Mutating a minibinder against a BadM/Rrf2 family regulator

A tyrosine on a target helix, touched by both interface helices of the binder, lay at the heart of the site. The target was a BadM/Rrf2 family transcriptional regulator from Bacillota, and the design was an 82-residue minibinder. All structures and binding effects here were model predictions, and experiments might show otherwise.

Target sequence: MKISTKGRYGLMLLVDLAEQQSDQPISLKSIAERNNLSEHYLEQLIAPLRNGGFVRSIRGAYGGYVLARHPREIVIEDVLLALEGPITIVDEEIDDGLQVLWDRLREAIHDVLSSMTLQDLVELRQGSSQGYMYYI

Starting design: SEEEKKKEYEKFQKEYNKKVNEFIKRAKKAKNEEIKEEIWEYIEKILEAILEGQSGIGLGMYIRNAKEYVEKILELLEEEKQ

The predicted pose of the binder on its target:
């Protein structure tokens, strides 16, 4: 099982928005610079994140993005579903006789991701005191 | 040597994020949807190499892989022009 590049970058984008603790719109350029990420790749993630209700776009010369909901109300599983769809352990077409094992893994992953919020990720990252982005 | 690896990673990260930005701009202009999809797949492989290289473990391999992905993208972009 692997969280996709979309999922990882999308979570990094949301964590940065939450960390700024700002009512003011935040530009993708500033998020990219703070985290040493590709701005144009972050642009690709906006539509699914907005459609999922996690960010809002603010128009204008000083426009940008804000969280659409409080970080404590953003469940990590919902973010990953919006970005990459259901988590796949093995190809659904494979019948290897081990489906009970894969179902148990899927349930364990669901239990973790559905119990965590964006606020939890913010607190984990701030508690680390590291100079650059961790794997979330 | 951990400091040297951190500096090497930061250089890799900065350089290849710039390449990715340029490739995304060019991929948006591509007319052939099959070539465009292939370019996007390689872009995401570069981004994955950047994320995976952050620990410093296997950094040389991730840099070599990213160089190969860049070469593939350049080939695909050249095919698009023909």
């Amino acid at each position: 099982m692997k969280i996709s590049t979309k999922g990882r970058y999308g979570l990094m984008l949301l964590v940065d928005l939450a960390e700024q603790q700002s009512d003011q719109p935040i530009s993708l350029k500033s998020i990219a610079e703070r985290n040493n990420l590709s701005e144009h790749y972050l642009e690709q993630l906006i539509a699914p994140l907005r459609n999922g209700g996690f960010v809002r776009s603010i128009r204008g010369a000083y426009g940008g993005y804000v969280l659409a909901r409080h970080p404590r109300e953003i469940v990590i599983e919902d973010v990953l579903l919006a970005l990459e769809g259901p988590i796949t352990i093995v190809d659904e077409e494979i019948d290897d006789g081990l489906q009970v094992l894969w179902d148990r893994l899927r349930e364990a992953i669901h239990d973790v991701l559905s119990s965590m919020t964006l606020q939890d990720l913010v607190e984990l990252r701030q508690g680390s005191s590291q100079g650059y982005m961790y794997y979330i | 040597s951990e400091e040297e690896k951190k500096k090497e990673y930061e250089k890799f990260q900065k350089e290849y994020n710039k390449k990715v930005n340029e490739f995304i701009k060019r991929a948006k202009k591509a007319k052939n949807e099959e070539i465009k999809e292939e370019i996007w797949e390689y872009i995401e492989k570069i981004l994955e190499a950047i994320l995976e290289g952050q620990s410093g473990i296997g950094l040389g391999m991730y840099i070599r892989n990213a160089k190969e992905y860049v070469e593939k993208i350049l080939e695909l972009l050249e095919e698009e022009k023909q």

That tyrosine, Y41, met binder residues I24, W40, E44 and L47. The binder's first helix ran along the target from N36 to E43, while its second reached target K2, T5, R8, Y9, M12 and Q44. Each mutant was made from the best design so far and compared with it.

The first mutant combined L47K and Q54E. Binder L47 had rested against target T5, Y9 and Y41, while Q54 had no lasting contact. Predicted binding was greatly weakened relative to the starting design. No reliable bound arrangement emerged. A charge in a largely aromatic patch was the likelier cause, though the mutations were not separated.

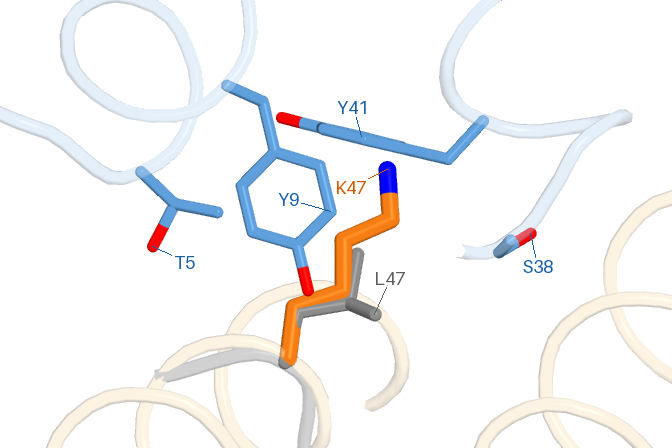
L47K laid onto the earlier pose, with the old side chain gray, the new one orange and target T5, Y9, S38 and Y41 blue. In every panel, a dashed line is a polar contact in that particular model; the text counts only contacts that most of the models share.

W40F was evaluated on the second helix, where the tryptophan had touched target Y41 and Q44. This binder was predicted to bind more strongly than the starting design, and W40F was carried forward. F40 kept only Q44, while binder I24 gained contact with Q44 and binder E44 with target T5. The smaller ring may have let both helices settle closer.

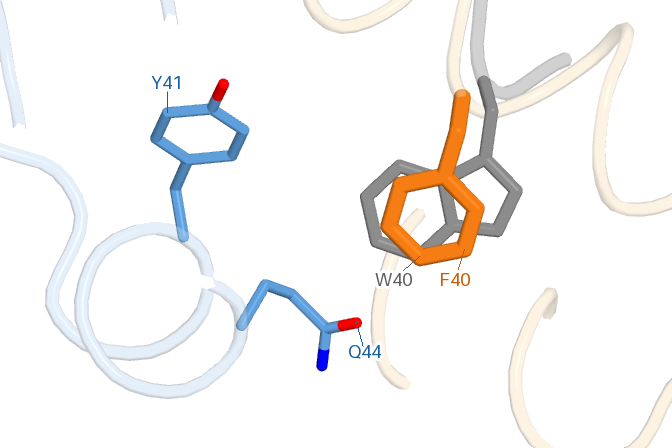
W40F beside target Y41 and Q44.

V20Y and E48Y replaced a valine that grazed target S38 and a glutamate salt-bridged to target K2. The binder bearing them was predicted to fall far short of the best design so far. Its placement became uncertain. Crowding near S38, the lost charge pair or both could have been responsible.

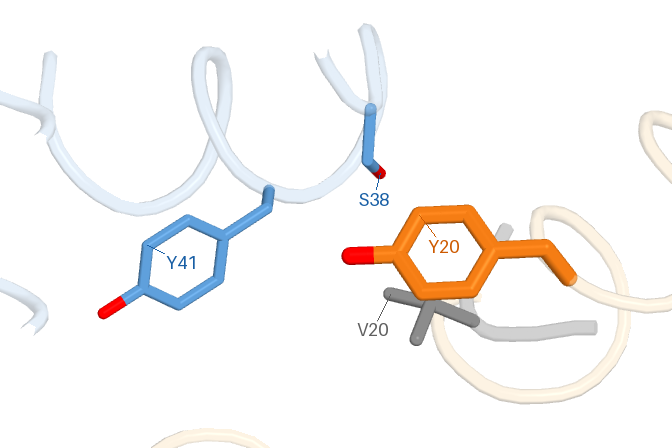
V20Y laid onto the earlier pose, near target S38 and Y41.

E52L changed the second-helix glutamate that formed a salt bridge with target R8. Computed binding was greatly weakened. L52 only brushed R8, suggesting that a hydrocarbon side chain could not stand in for a carboxylate beside this arginine.

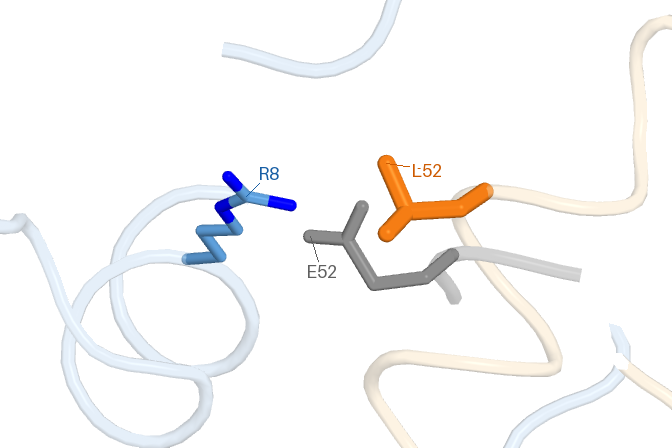
E52L beside target R8.

N17Q was evaluated on the first helix, where the asparagine hydrogen-bonded to the backbone of target N36 and touched L37. This binder was predicted to bind far more weakly. It had no dependable pose. Glutamine carries the same amide one carbon farther out, which probably misplaced it against the target loop.

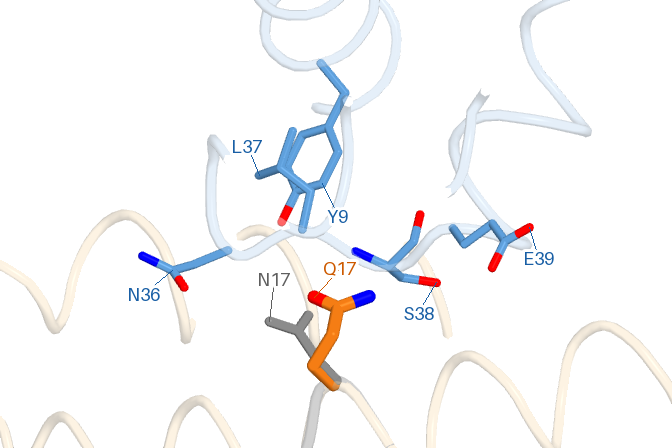
N17Q overlaid on the earlier pose, near target N36, L37 and S38.

L47R and L51Y replaced leucines lying against target T5, Y9 and Y41, and against R8 and Y9, respectively. The modelled binder heavily underperformed the best design so far. It could not be placed with confidence. Added charge and bulk plausibly disrupted the nonpolar contact around Y9, with each mutation's share unknown.

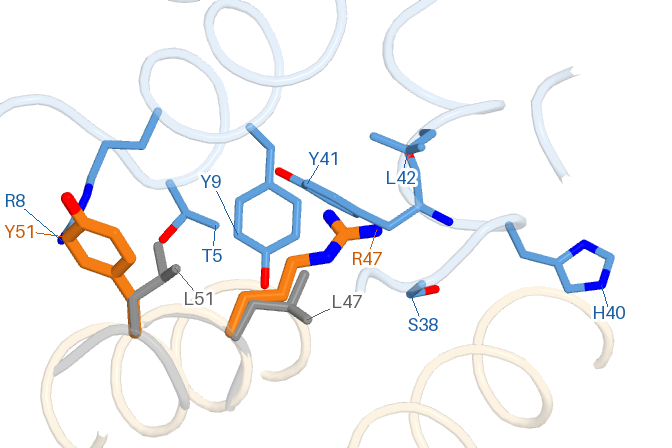
L47R and L51Y on the earlier pose, with target T5, R8, Y9 and Y41.

L47F put an aromatic ring in place of the leucine touching target T5, Y9 and Y41. Predicted binding dropped sharply. The complex was poorly defined. Since phenylalanine is also hydrophobic, the patch seemed to depend on leucine's size and shape as well as its nonpolar character.

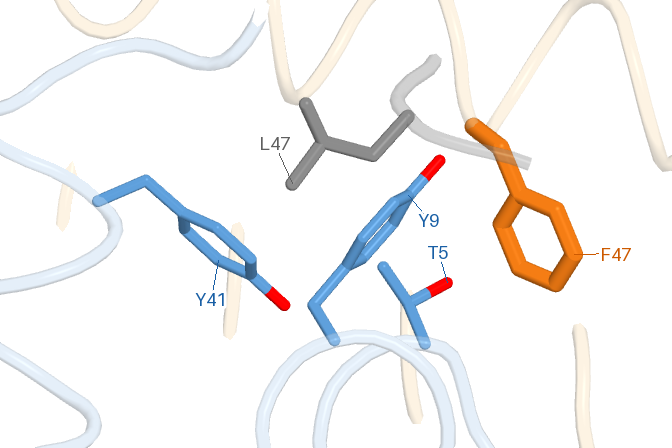
L47F among target T5, Y9 and Y41.

N17H was evaluated at the asparagine that held the target N36 backbone and touched L37. This binder was expected to bind more weakly than the best design so far. H17 lay against target N36, L37 and S38 without the hydrogen bond. Binder Q13 traded its bond to the N36 backbone for one to the side chain, binder N21 lost the target H40 backbone, and binder K28 lost its salt bridge to target E43. The ring apparently disturbed contacts along the first helix.

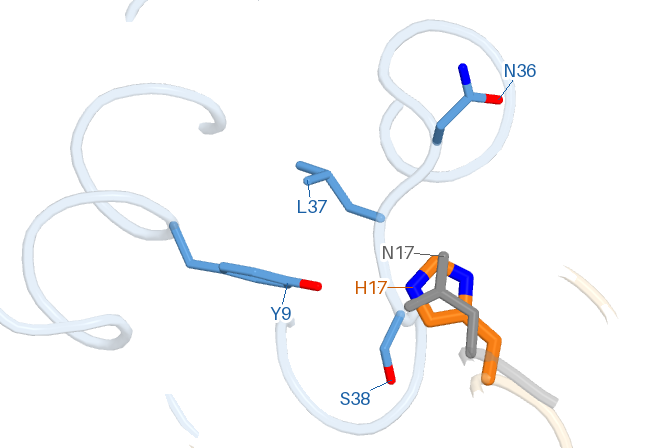
N17H beside target Y9, N36, L37 and S38.

E44R and E48D came together. Binder E44 had hydrogen-bonded to target Y41 and, through its backbone, to T5, while also touching K6. E48 had paired with target K2. The binder bearing both underperformed by a wide margin in the prediction. No clear pose remained. Reversing one charge and shortening the other side chain could each have broken polar contacts.

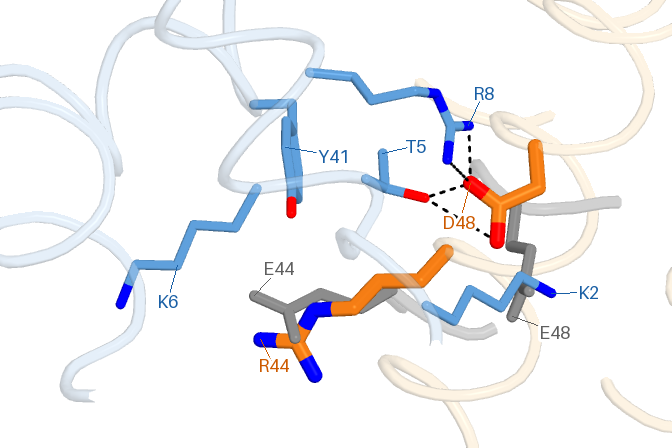
E44R and E48D with target K2, T5, K6, R8 and Y41.

L47E introduced an acid where leucine met target T5, Y9 and Y41. Modelled binding was greatly weakened. The binder found no convincing position. Burying a carboxylate is costly, and with lysine, arginine and phenylalanine mutants also faring poorly, a medium-sized aliphatic residue appeared to fit best.

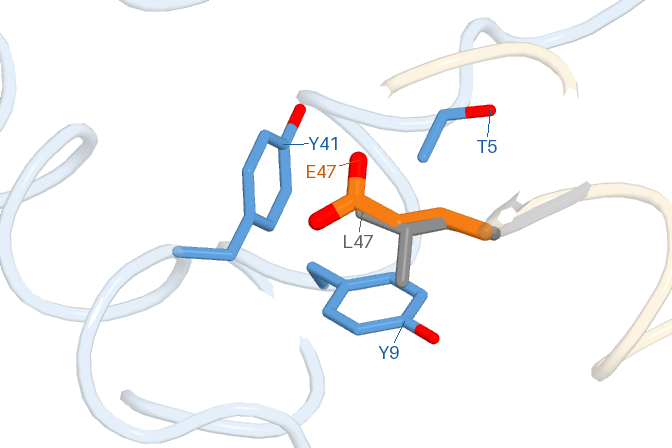
L47E laid onto the earlier pose, among target T5, Y9 and Y41.

N21E and I43L were evaluated as a pair. Binder N21 had hydrogen-bonded to target S38 and the H40 backbone, while I43 made no persistent contact. This binder was predicted to bind far more weakly. Its docking was unresolved. The longer residue at 21 may have fitted poorly, and I43L may have altered the binder's own packing.

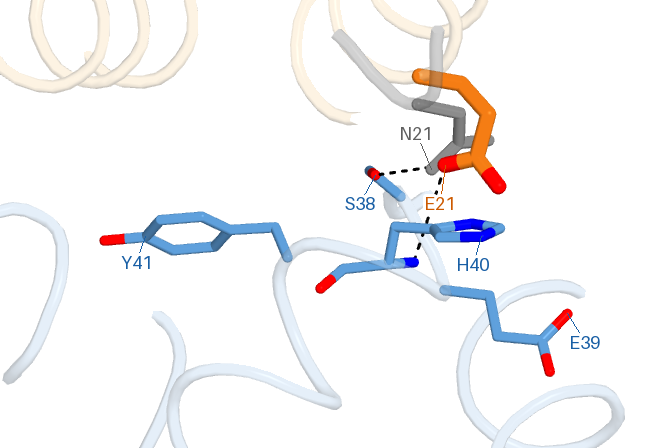
N21E beside target S38, E39, H40 and Y41.

E44R alone replaced the glutamate that touched target T5 and K6 and hydrogen-bonded to Y41. Computed binding fell steeply relative to the best design so far. No trustworthy pose was found, so this mutation was damaging even without E48D. Arginine probably removed an acceptor for the Y41 hydroxyl while bringing positive charge near K6.

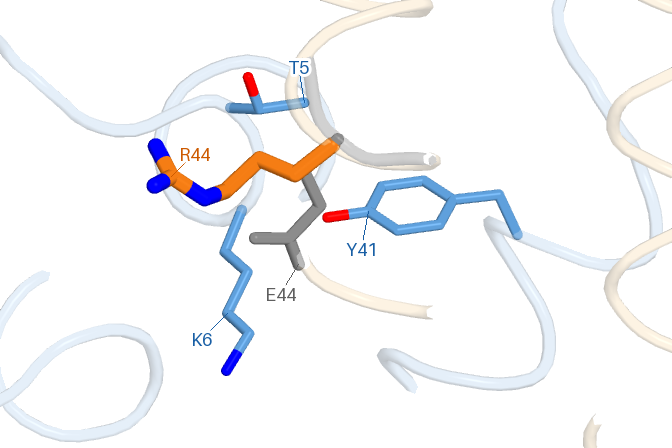
E44R overlaid on the earlier pose, with target T5, K6 and Y41.

N21Y was evaluated at the asparagine bonded to target S38 and the H40 backbone. This binder was expected to bind far more weakly. Its position on the target was uncertain. Tyrosine was probably too large for the spot where the target loop turned into a helix.

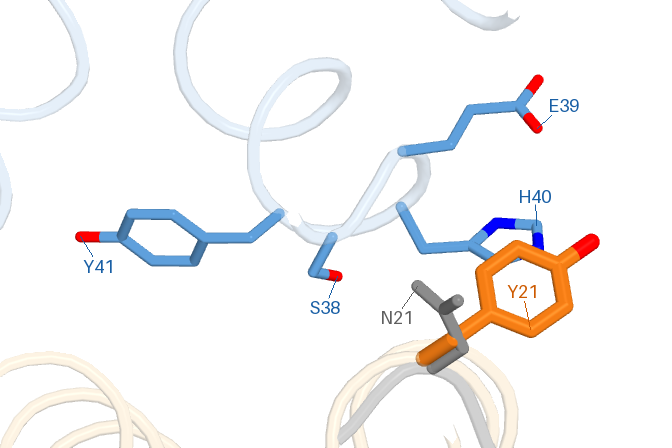
N21Y on the earlier pose, near target S38, E39, H40 and Y41.

N21E, now alone, replaced the same partner of target S38 and H40. The binder bearing it was predicted to underperform the best design so far. E21 kept both hydrogen bonds and added one to the H40 side chain, but sat near the like charge of target E39, and binder I24 lost target Q44. Extra reach and repulsion may have outweighed the new bond. The larger loss in the earlier pair suggested that I43L had added harm.

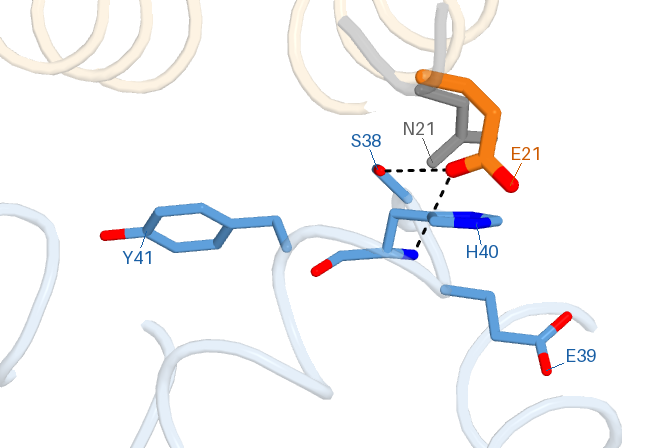
N21E with target S38, E39, H40 and Y41.

N21S and E48Q shortened the residue bonded to target S38 and H40 and neutralized the partner of target K2. Predicted binding was greatly weakened. No well-defined complex formed. Serine may have been too short, and glutamine cannot make a salt bridge, but neither effect was isolated.

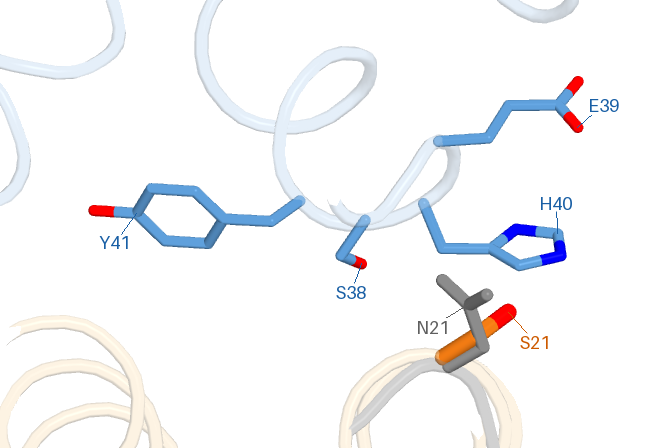
N21S laid onto the earlier pose, near target S38, E39, H40 and Y41.

N21H was evaluated in place of the amide that linked target S38 and the H40 backbone. This binder was computed to bind far more weakly. It could not be positioned reliably. Histidine can form hydrogen bonds, but its ring probably could not reproduce asparagine's compact geometry.

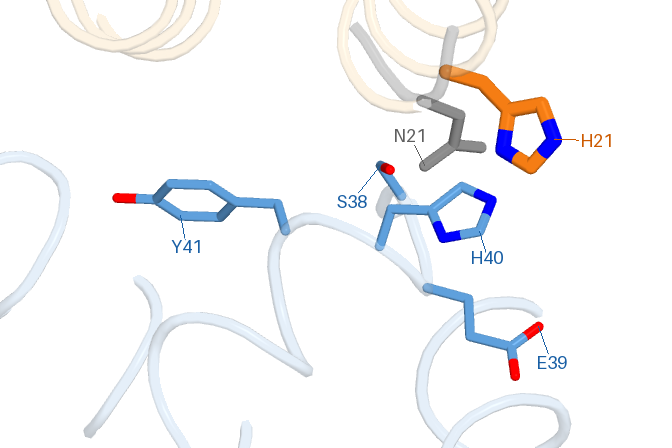
N21H beside target S38, E39, H40 and Y41.

E52Y replaced the glutamate paired with target R8. In the prediction, the binder bearing it underperformed the best design so far. Y52 lost the salt bridge and only skimmed target K2, while binder I24 lost target Q44. As with leucine, the missing charge was the likely cost, though the contacts did not explain why tyrosine suffered less.

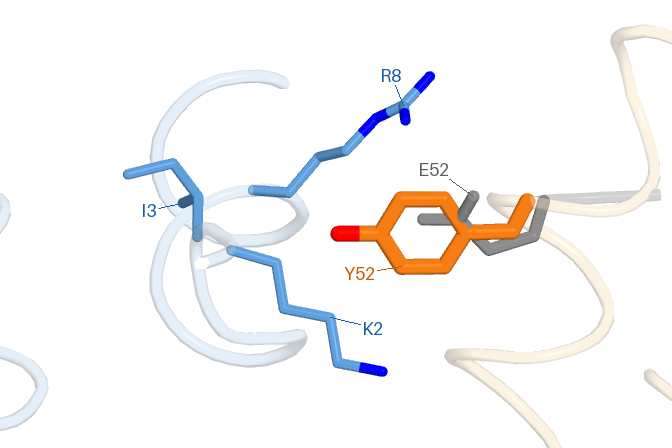
E52Y with target K2, I3 and R8.

K25E reversed the charge of a first-helix lysine that leaned on target H40. Predicted binding improved relative to the best design so far, and K25E was kept alongside W40F. E25 still touched H40 and now hydrogen-bonded to it, which apparently outweighed the nearby negative charge of target E43.

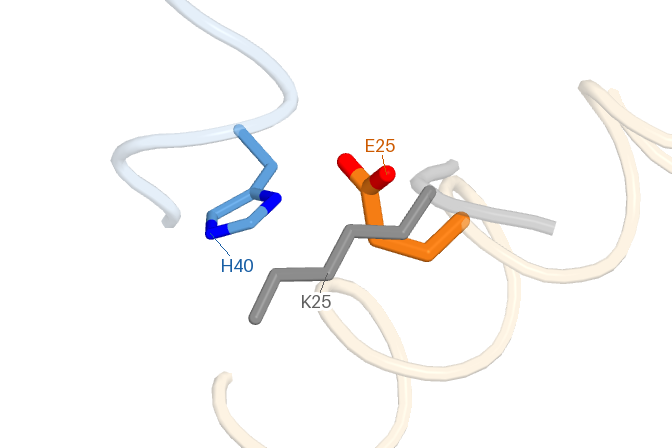
K25E beside target H40.

N21D and F23L were evaluated together. Binder N21 had bonded to target S38 and the H40 backbone, while F23 had no stable target contact. This binder was predicted to bind more strongly than the best design so far, and both mutations were kept. D21 retained those bonds, added one to the target E39 backbone and bonded to H40 through its own backbone. L23 stayed off the target. A short carboxylate suits the exposed backbone NH groups at the start of a helix, making D21 a plausible cause, but its effect was not separated from that of F23L.

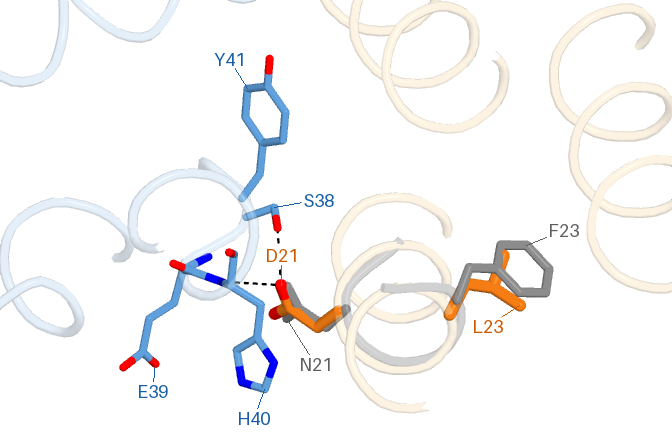
N21D and F23L with target S38, E39, H40 and Y41.

The best design overall carried N21D, F23L, K25E and W40F. It was predicted to bind far better than the starting design, with a confidently modelled interface.

Final design: SEEEKKKEYEKFQKEYNKKVDELIERAKKAKNEEIKEEIFEYIEKILEAILEGQSGIGLGMYIRNAKEYVEKILELLEEEKQ

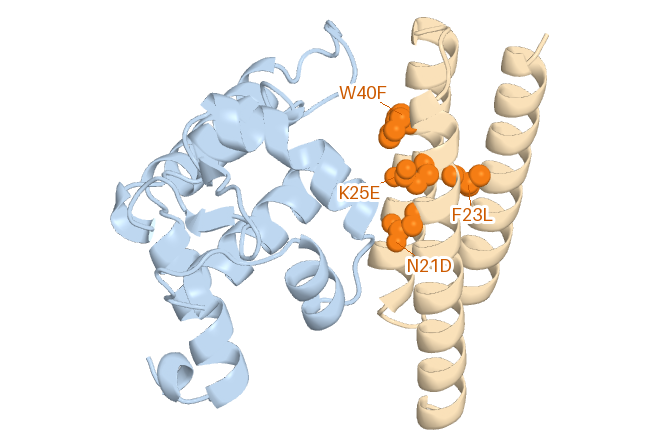
The final complex, with the target pale blue, the binder pale orange and side chains that differ from the start as orange spheres.

On the binder's second helix, the predictions favored leucine at 47 against target T5, Y9 and Y41, with L51 retained alongside, and phenylalanine over tryptophan at 40 against Q44. Glutamates bordered this patch, with 44 bonding to target Y41, 52 pairing with R8 and 48 pairing with K2, although 48 and 51 were only changed in double mutants. On the first helix, they favored short polar side chains that bonded to the target backbone: asparagine at 17 for N36, and aspartate at 21, tested only with F23L, for E39 and H40. Glutamate at 25 suited the H40 side chain. They disfavored charge or a ring at 47, arginine at 44, loss of the acid at 52, and longer or bulkier residues at 17 and 21.